A methionine lay exposed on a helix of the target, a DUF1433 domain-containing protein from Bacillaceae, in a hydrophobic patch bordered by acidic side chains. A 116-residue nanobody directed at this patch was varied by mutation. Every structure described here, and every gain, loss or lack of change in binding, was computed rather than measured.

Target sequence: MNQQTYDDETIQKAMETAESYLKNNYKDIQSVEFDDKDFTSPMGGFLVTGKINGTAKFSVSMDNNFRVGSLGRGHGFPEEKDECKDKTCDY

Starting binder sequence: QLQLVESGGGLVQAGGSMRLSCAASGSISIYFMGWHRQAPGKQRELVAAIFFRRTYYDDSVKGRFTISRDNTKNTVYLQMNSLKVEDTAVYYCARLRSGGGDALYWGQGTQVTVSS

Predicted structure:
Amino acid sequence: MNQQTYDDETIQKAMETAESYLKNNYKDIQSVEFDDKDFTSPMGGFLVTGKINGTAKFSVSMDNNFRVGSLGRGHGFPEEKDECKDKTCDY
Amino acid sequence: QLQLVESGGGLVQAGGSMRLSCAASGSISIYFMGWHRQAPGKQRELVAAIFFRRTYYDDSVKGRFTISRDNTKNTVYLQMNSLKVEDTAVYYCARLRSGGGDALYWGQGTQVTVSS
């Protein structure tokens, strides 16, 4: 059996960070599904995409240190948690 | 820890096919998942693994077995074709350590018996 590579661990961390960011900062995140695509960015960092709750699309950008820079939200995306509106909640 | 429940095992003639399923109690989309097997009198061995878009197979099963998963059903599959008597074993679904290698935990297992 081949051992998993460094890239697999890095991809796993990016996906984990995106999920954690979404769940800690937004209301009503019941499920997170990831698109079947390469999440690495040509400019460095990651653009993790998918949908939440079976319907609303997301795109989460982050740097090589897994710090989220932006969230693109599709139609019907849940609202941010009240306590996170002035400052991003820990993730 | 996820609960993992294997199913689909049983008796099959050599040359036949069988599909194993592993139902997880929660999301598996970010985990390394795999199948191990233990034949009578032998140590448990990793058969196949899957993470995101990549799959890995033991040389003894390449071309015959296919691992897959359905993240919306929290389920991992092992399609076994061209079965041989030496494939006889208890098959265990497992969540694997990140970076590969050892299992973090296992299901209860399902028996696969291949008769000549």
């Amino acid at each position: 059996m081949n051992q998993q590579t460094y890239d697999d661990e890095t991809i796993q961390k990016a996906m984990e960070t995106a999920e954690s960011y979404l769940k800690n900062n937004y209301k009503d995140i019941q499920s997170v599904e990831f698109d079947d695509k390469d999440f690495t960015s040509p400019m460095g960092g990651f653009l993790v995409t998918g949908k939440i709750n079976g319907t609303a699309k997301f795109s989460v950008s982050m740097d090589n240190n897994f710090r989220v820079g932006s969230l693109g939200r599709g139609h019907g995306f849940p609202e941010e948690k009240d306590e996170c509106k002035d400052k991003t909640c820990d993730y | 820890q996820l609960q993992l429940v294997e199913s689909g095992g049983g008796l099959v003639q050599a040359g036949g096919s069988m599909r194993l399923s592993c139902a997880a109690s929660g999301s598996i989309s970010i985990y390394f998942m795999g199948w191990h097997r233990q034949a009578p009198g032998k140590q448990r061995e990793l058969v196949a693994a899957i993470f995101f878009r990549r799959t890995y197979y033991d040389d003894s099963v390449k071309g015959r077995f296919t691992i897959s998963r359905d993240n919306t059903k929290n389920t991992v599959y092992l399609q076994m074709n061209s079965l041989k008597v030496e494939d006889t074993a208890v098959y265990y679904c497992a969540r694997l350590r990140s970076g590969g290698g050892d299992a973090l935990y296992w299901g209860q297992g399902t028996q696969v018996t291949v008769s000549s």

Residues are numbered sequentially along each chain, without an antibody numbering scheme. The methionine, M15, shared the helical part of the site with D8, E9, I11, Q12 and E16. Beside them ran a target strand carrying V32 to F34 and a loop from D35 to F39.

## Mutant 1: position 98

The binder was changed by S to E at position 98, in CDR3, where the serine had formed a hydrogen bond with target Q12. What followed was a predicted impairment of binding. The mutant could not be placed reliably on the target and was set aside. Glutamate may have lost the hydrogen bond while bringing negative charge near target E9.

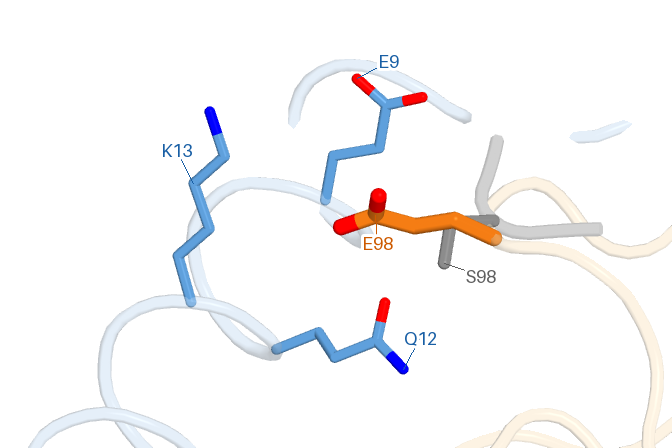
S to E at binder position 98, with the old side chain in gray, the new one in orange, and target E9, Q12 and K13 in blue. These views use one predicted model apiece and draw its polar contacts as dashes; the text counts only contacts that most of the models share.

## Mutant 2: position 56

This mutant carried Y to I at position 56, a CDR2 site without a stable target contact; predicted binding was roughly preserved. Isoleucine made no lasting contact either, which suggested that the position contributed little. The starting design was retained.

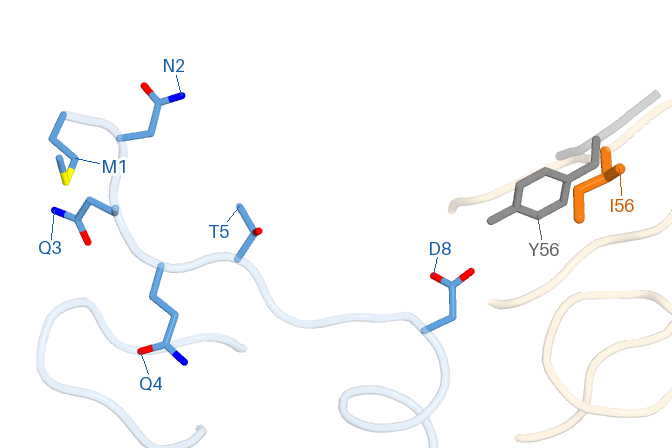
Y to I at binder position 56, shown with target M1 to T5 and D8.

## Mutant 3: position 51

F to N at position 51 replaced a CDR2 ring that had rested against target D8, I11 and Q12. By the prediction, it probably impaired binding, and it was not kept. No dependable binding geometry emerged, perhaps because a small amide could not cover the helix as the ring had.

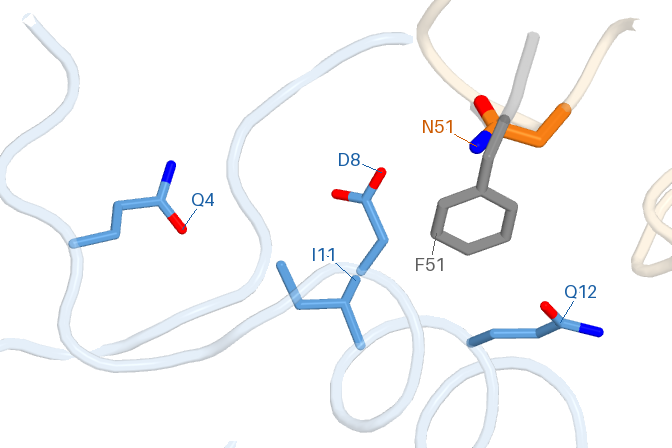
F to N at binder position 51, shown with target Q4, D8, I11 and Q12.

## Mutant 4: position 29

S to D at position 29 altered a CDR1 residue lying against target F34. The calculation suggested a less potent binder than the starting design, so serine stayed. The mutant's placement was uncertain. A carboxylate may have been poorly suited to a spot beside the target's aromatic F34 and acidic E33.

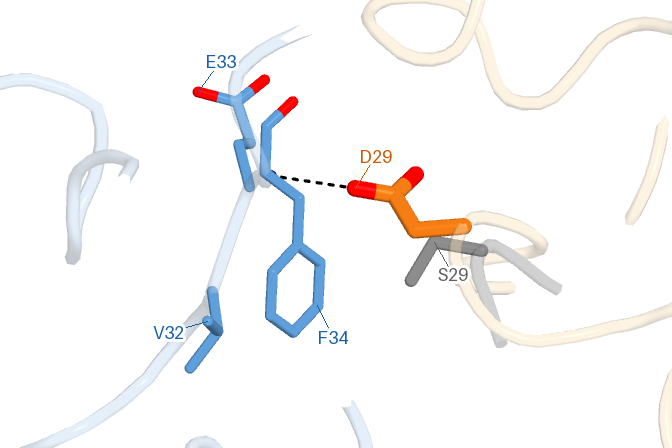
S to D at binder position 29, shown with target V32, E33 and F34.

## Mutant 5: position 100

G to S at position 100 changed a CDR3 residue with no persistent target contact. The computed verdict was improved binding, and this became the best design so far. Serine also lacked a steady partner, so the contacts did not explain the gain.

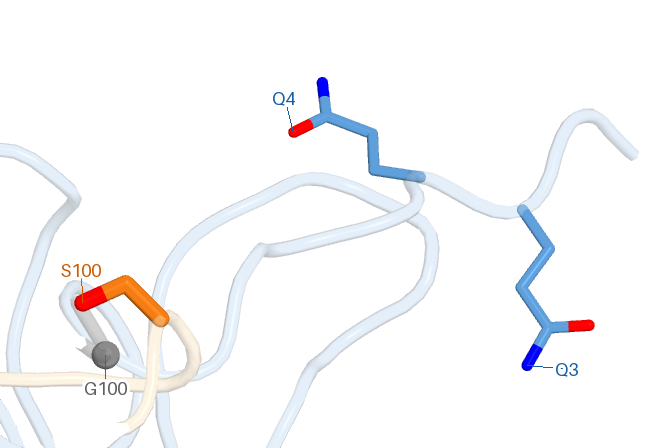
G to S at binder position 100, shown with target Q3 and Q4.

## Mutant 6: position 51

F to G at position 51 removed the side chain that had touched target D8, I11 and Q12. The predicted effect was strongly unfavorable for binding, and the mutation was dropped. No convincing complex was obtained. Glycine presumably left a gap over the helix and may also have loosened CDR2.

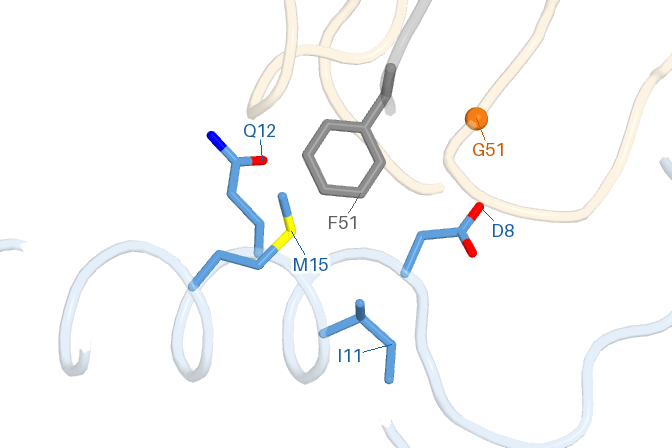
F to G at binder position 51, shown with target D8, I11, Q12 and M15.

## Mutant 7: positions 51 and 98

The binder was changed by F to M at position 51 and S to K at position 98. The phenylalanine had contacted target D8, I11 and Q12, while the serine now lay against target E9. A large predicted impairment followed, with no trustworthy arrangement of the two proteins, and neither mutation was kept. Losing the flat ring or introducing the long lysine could have been responsible.

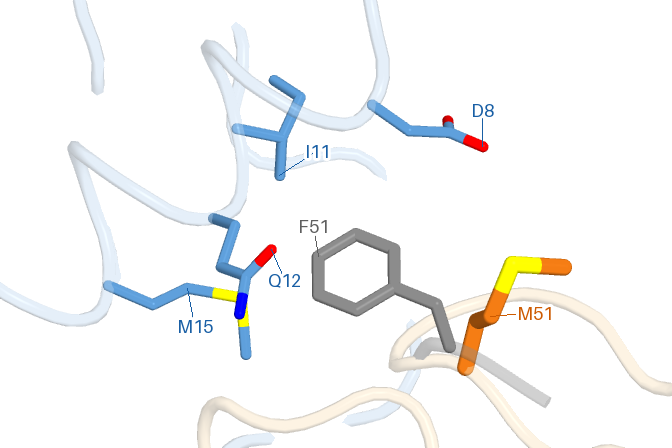
F to M at binder position 51, shown with target D8, I11, Q12 and M15.

## Mutant 8: positions 52 and 53

This mutant combined F to W at position 52 with R to H at position 53, both in CDR2. The phenylalanine had touched target I11, M15 and F39; the arginine had met target D36 and K37, forming a salt bridge with D36. Predicted binding was diminished, and the pair was discarded.

Tryptophan kept the hydrophobic contacts, reached target K37 and hydrogen-bonded to the backbone of target D35, while binder F51 gained target M15. Histidine touched only D36, without the salt bridge. That loss may have outweighed the gains, although the mutations were not separated.

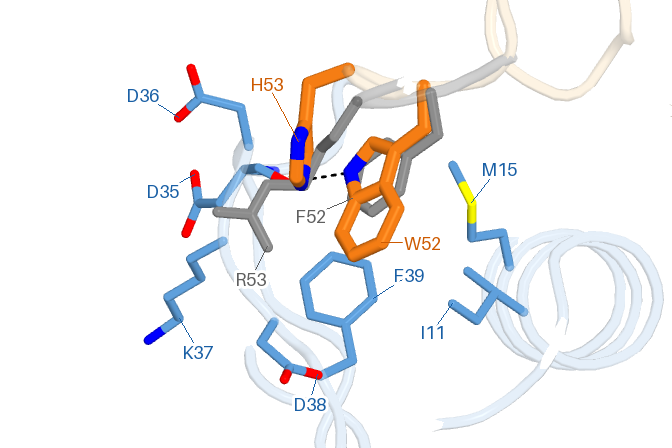
F to W at binder position 52 and R to H at position 53, shown with target I11, M15 and D35 to F39.

## Mutant 9: position 32

F to H at position 32 exchanged a CDR1 ring that had lain across target D8, E9 and Q12. As modelled, it probably impaired binding severely, so phenylalanine stayed. The mutant's position on the target was unresolved. Even polar residues offer carbon surfaces for packing, and the smaller, more polar histidine may have covered these poorly.

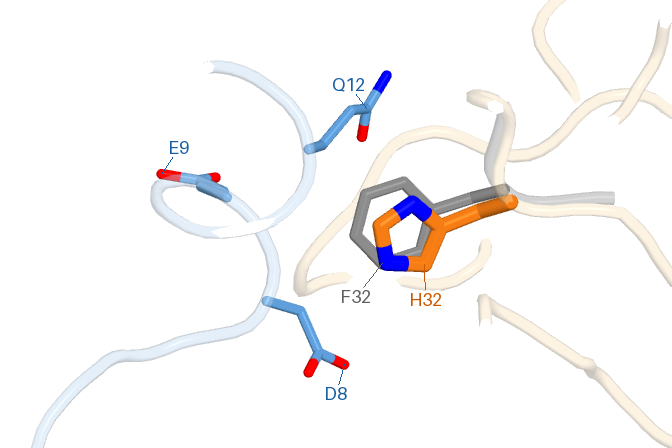
F to H at binder position 32, shown with target D8, E9 and Q12.

## Mutant 10: position 99

G to L at position 99 enlarged a CDR3 residue that had only grazed target E9. The prediction suggested a more potent binder than the best design so far, and L99 was carried forward with S100. Leucine merely brushed target D8, and binder S98 lost its contact with target E9. These contacts did not account for the gain; a change in loop shape was one possibility.

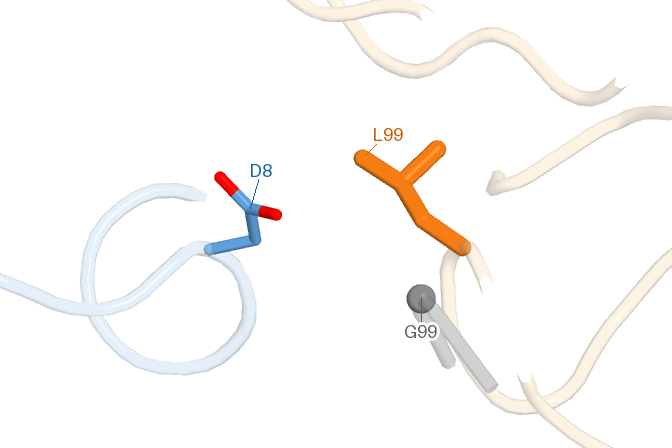
G to L at binder position 99, shown with target D8.

## Mutant 11: position 52

F to L at position 52 replaced the ring contacting target I11, M15 and F39. The computed verdict was worsened binding, and leucine was not adopted. It kept M15 and F39 but traded I11 for target D36. Binder R53 lost target K37 and gained a backbone hydrogen bond to D36, while binder F51 and S98 picked up target M15 and E9, respectively. The rearranged interface may have fitted less closely.

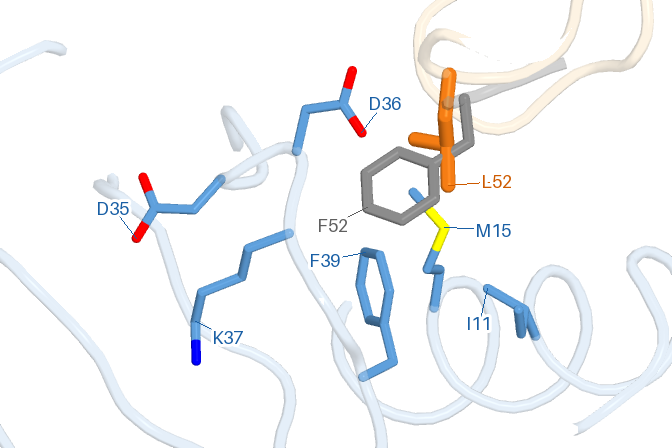
F to L at binder position 52, shown with target I11, M15, D35, D36, K37 and F39.

## Mutant 12: positions 52 and 100

F to R at position 52 was paired with S to G at position 100. The ring had covered target I11, M15 and F39, whereas the serine had no regular partner. The predicted effect was about neutral, leaving the best design so far unchanged.

Arginine retained the ring's contacts and added hydrogen bonds to the target backbone at D35 and K37. Since serine had earlier outperformed glycine at position 100, a benefit from arginine might have been masked.

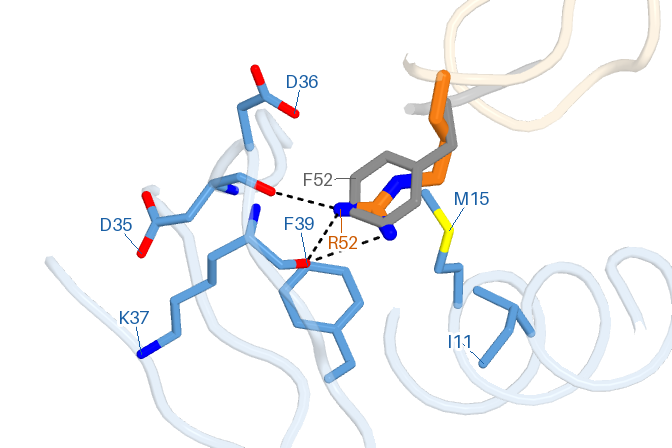
F to R at binder position 52, shown with target I11, M15, D35, D36, K37 and F39.

## Mutant 13: positions 52 and 54

The binder was changed by F to N at position 52 and R to N at position 54. The phenylalanine had sat against target I11, M15 and F39, and the CDR2 arginine had formed a salt bridge with target D8. What followed was a large predicted enhancement of binding, and both mutations were carried forward.

Binder N52 touched target D36 and hydrogen-bonded to the backbone of target K37, while binder N54 hydrogen-bonded to D8. Binder F51 reached target M15, and binder S27 and S29 gained hydrogen bonds to the target backbone at V32 and F34, respectively. Binder R53 lost its salt bridge with D36. The shorter side chains may have let CDR1 settle against the strand, but neither mutation could be credited alone.

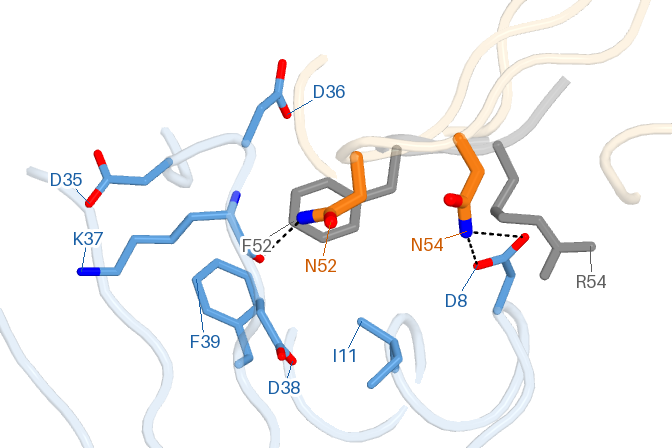
F to N at binder position 52 and R to N at position 54, shown with target D8, I11 and D35 to F39.

## Mutant 14: position 53

This mutant carried R to E at position 53, where arginine had stretched along target D36, K37 and D38; predicted binding was greatly diminished. The mutant had no well-defined placement and was rejected. Repulsion between glutamate and the loop's aspartates was a likely cause.

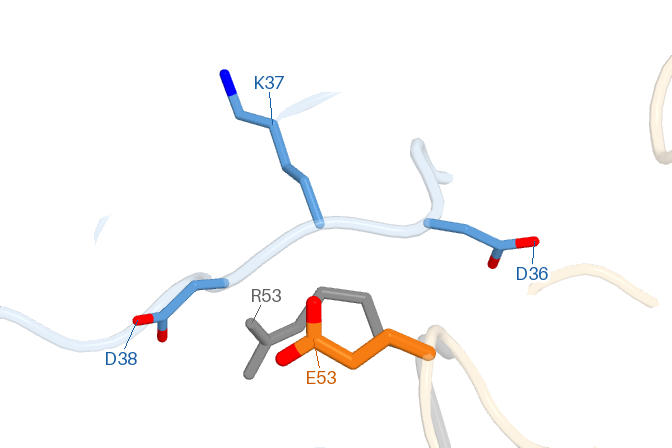
R to E at binder position 53, with the mutant laid onto the earlier design's pose beside target D36, K37 and D38.

## Mutant 15: positions 29 and 30

S to W at position 29 accompanied I to V at position 30 in CDR1. The serine had touched target F34 and hydrogen-bonded to its backbone. The isoleucine had contacted target M15, E16 and F34, with its own backbone bonded to target Q12. By the calculation, the pair probably impaired binding greatly, and it was not kept.

Valine preserved the isoleucine's contacts. Tryptophan lay against target E33 and F34 without the serine's hydrogen bond. Binder S27 and N52 also lost their bonds to the target backbone, and N52 left target D36, although binder R53 regained its salt bridge there. The bulky tryptophan may have displaced the binder, but a cost from valine could not be excluded.

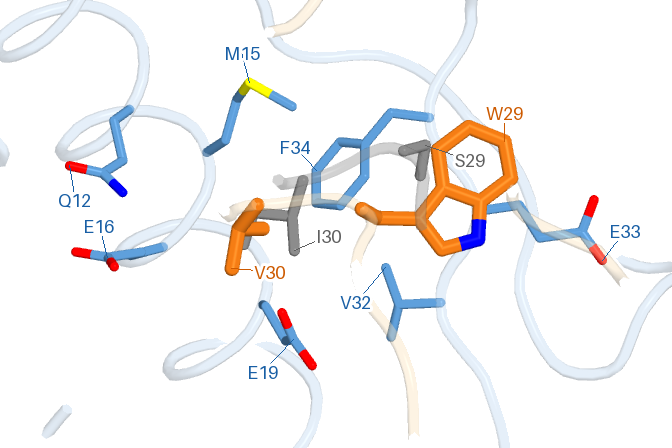
S to W at binder position 29 and I to V at position 30, shown with target Q12, M15, E16, E19 and V32 to F34.

## Mutant 16: position 51

F to I at position 51 replaced a ring that now spanned target D8, I11, Q12 and M15. The prediction suggested a far less potent binder than the best design so far, and phenylalanine was retained. No reliable complex was found. Hydrophobicity alone appeared insufficient, perhaps because a branched side chain lacked the ring's reach and flat face.

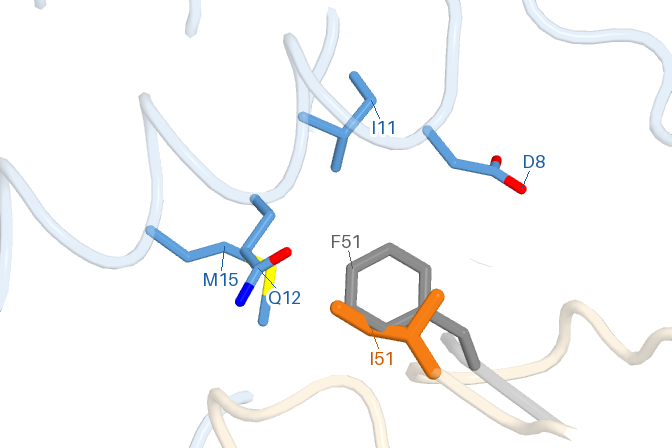
F to I at binder position 51, shown with target D8, I11, Q12 and M15.

## Mutant 17: position 53

R to K at position 53 exchanged the basic residue lying along target D36, K37 and D38. The computed verdict was worsened binding, so arginine stayed. Lysine met D36 and K37 but missed D38, and binder N52 lost its contact with D36. Arginine's longer reach and broad guanidinium group seemed to matter beyond charge alone.

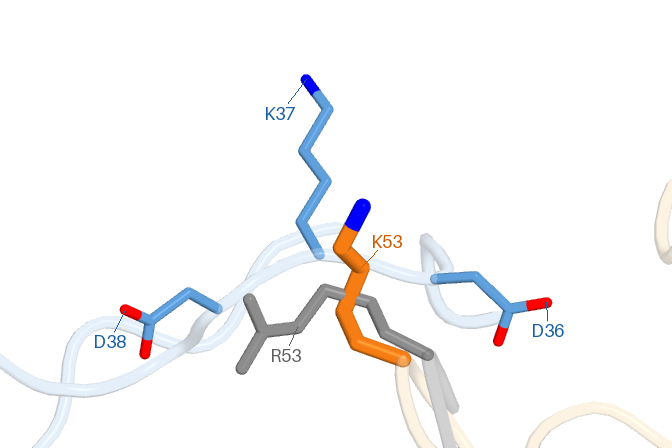
R to K at binder position 53, shown with target D36, K37 and D38.

## The resulting design

The best design overall was mutant 13, predicted to bind far better than the start. It carried F to N at position 52, R to N at position 54, G to L at position 99 and G to S at position 100. Its framework also met the target: binder R69 formed a salt bridge with target D36, binder N71 touched target E33 and hydrogen-bonded to D36, and binder T72 hydrogen-bonded to E33.

Final binder sequence: QLQLVESGGGLVQAGGSMRLSCAASGSISIYFMGWHRQAPGKQRELVAAIFNRNTYYDDSVKGRFTISRDNTKNTVYLQMNSLKVEDTAVYYCARLRSLSGDALYWGQGTQVTVSS

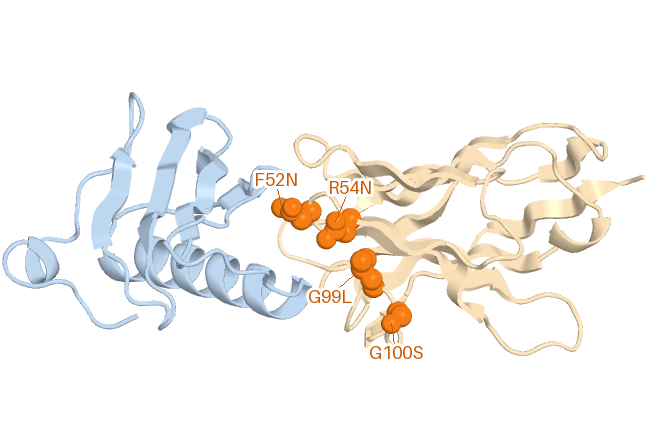
The whole final complex, with the target in pale blue, the binder in pale orange, and side chains that differ from the start as orange spheres.

Against the target's helix, the predictions favored phenylalanines at binder positions 32 and 51, with the aliphatic binder I30 contacting target M15 and F34. Along the strand, they favored small serines at binder positions 27 and 29 that bonded to the target backbone, although position 27 was never varied. In CDR2, they favored arginine at position 53 against the acidic loop, flanked by asparagines at 52 and 54, which were tested only as a pair. Leucine at 99 and serine at 100 were preferred to glycine for reasons the contacts left unclear.

The predictions argued against smaller or nonaromatic replacements at binder position 51, histidine at 32, acidic side chains at 29, 53 and 98, leucine at 52, lysine at 53, and tryptophan at 29 combined with valine at 30. Overall, they favored flat rings on the helix and short hydrogen-bonding side chains along the target's exposed backbone.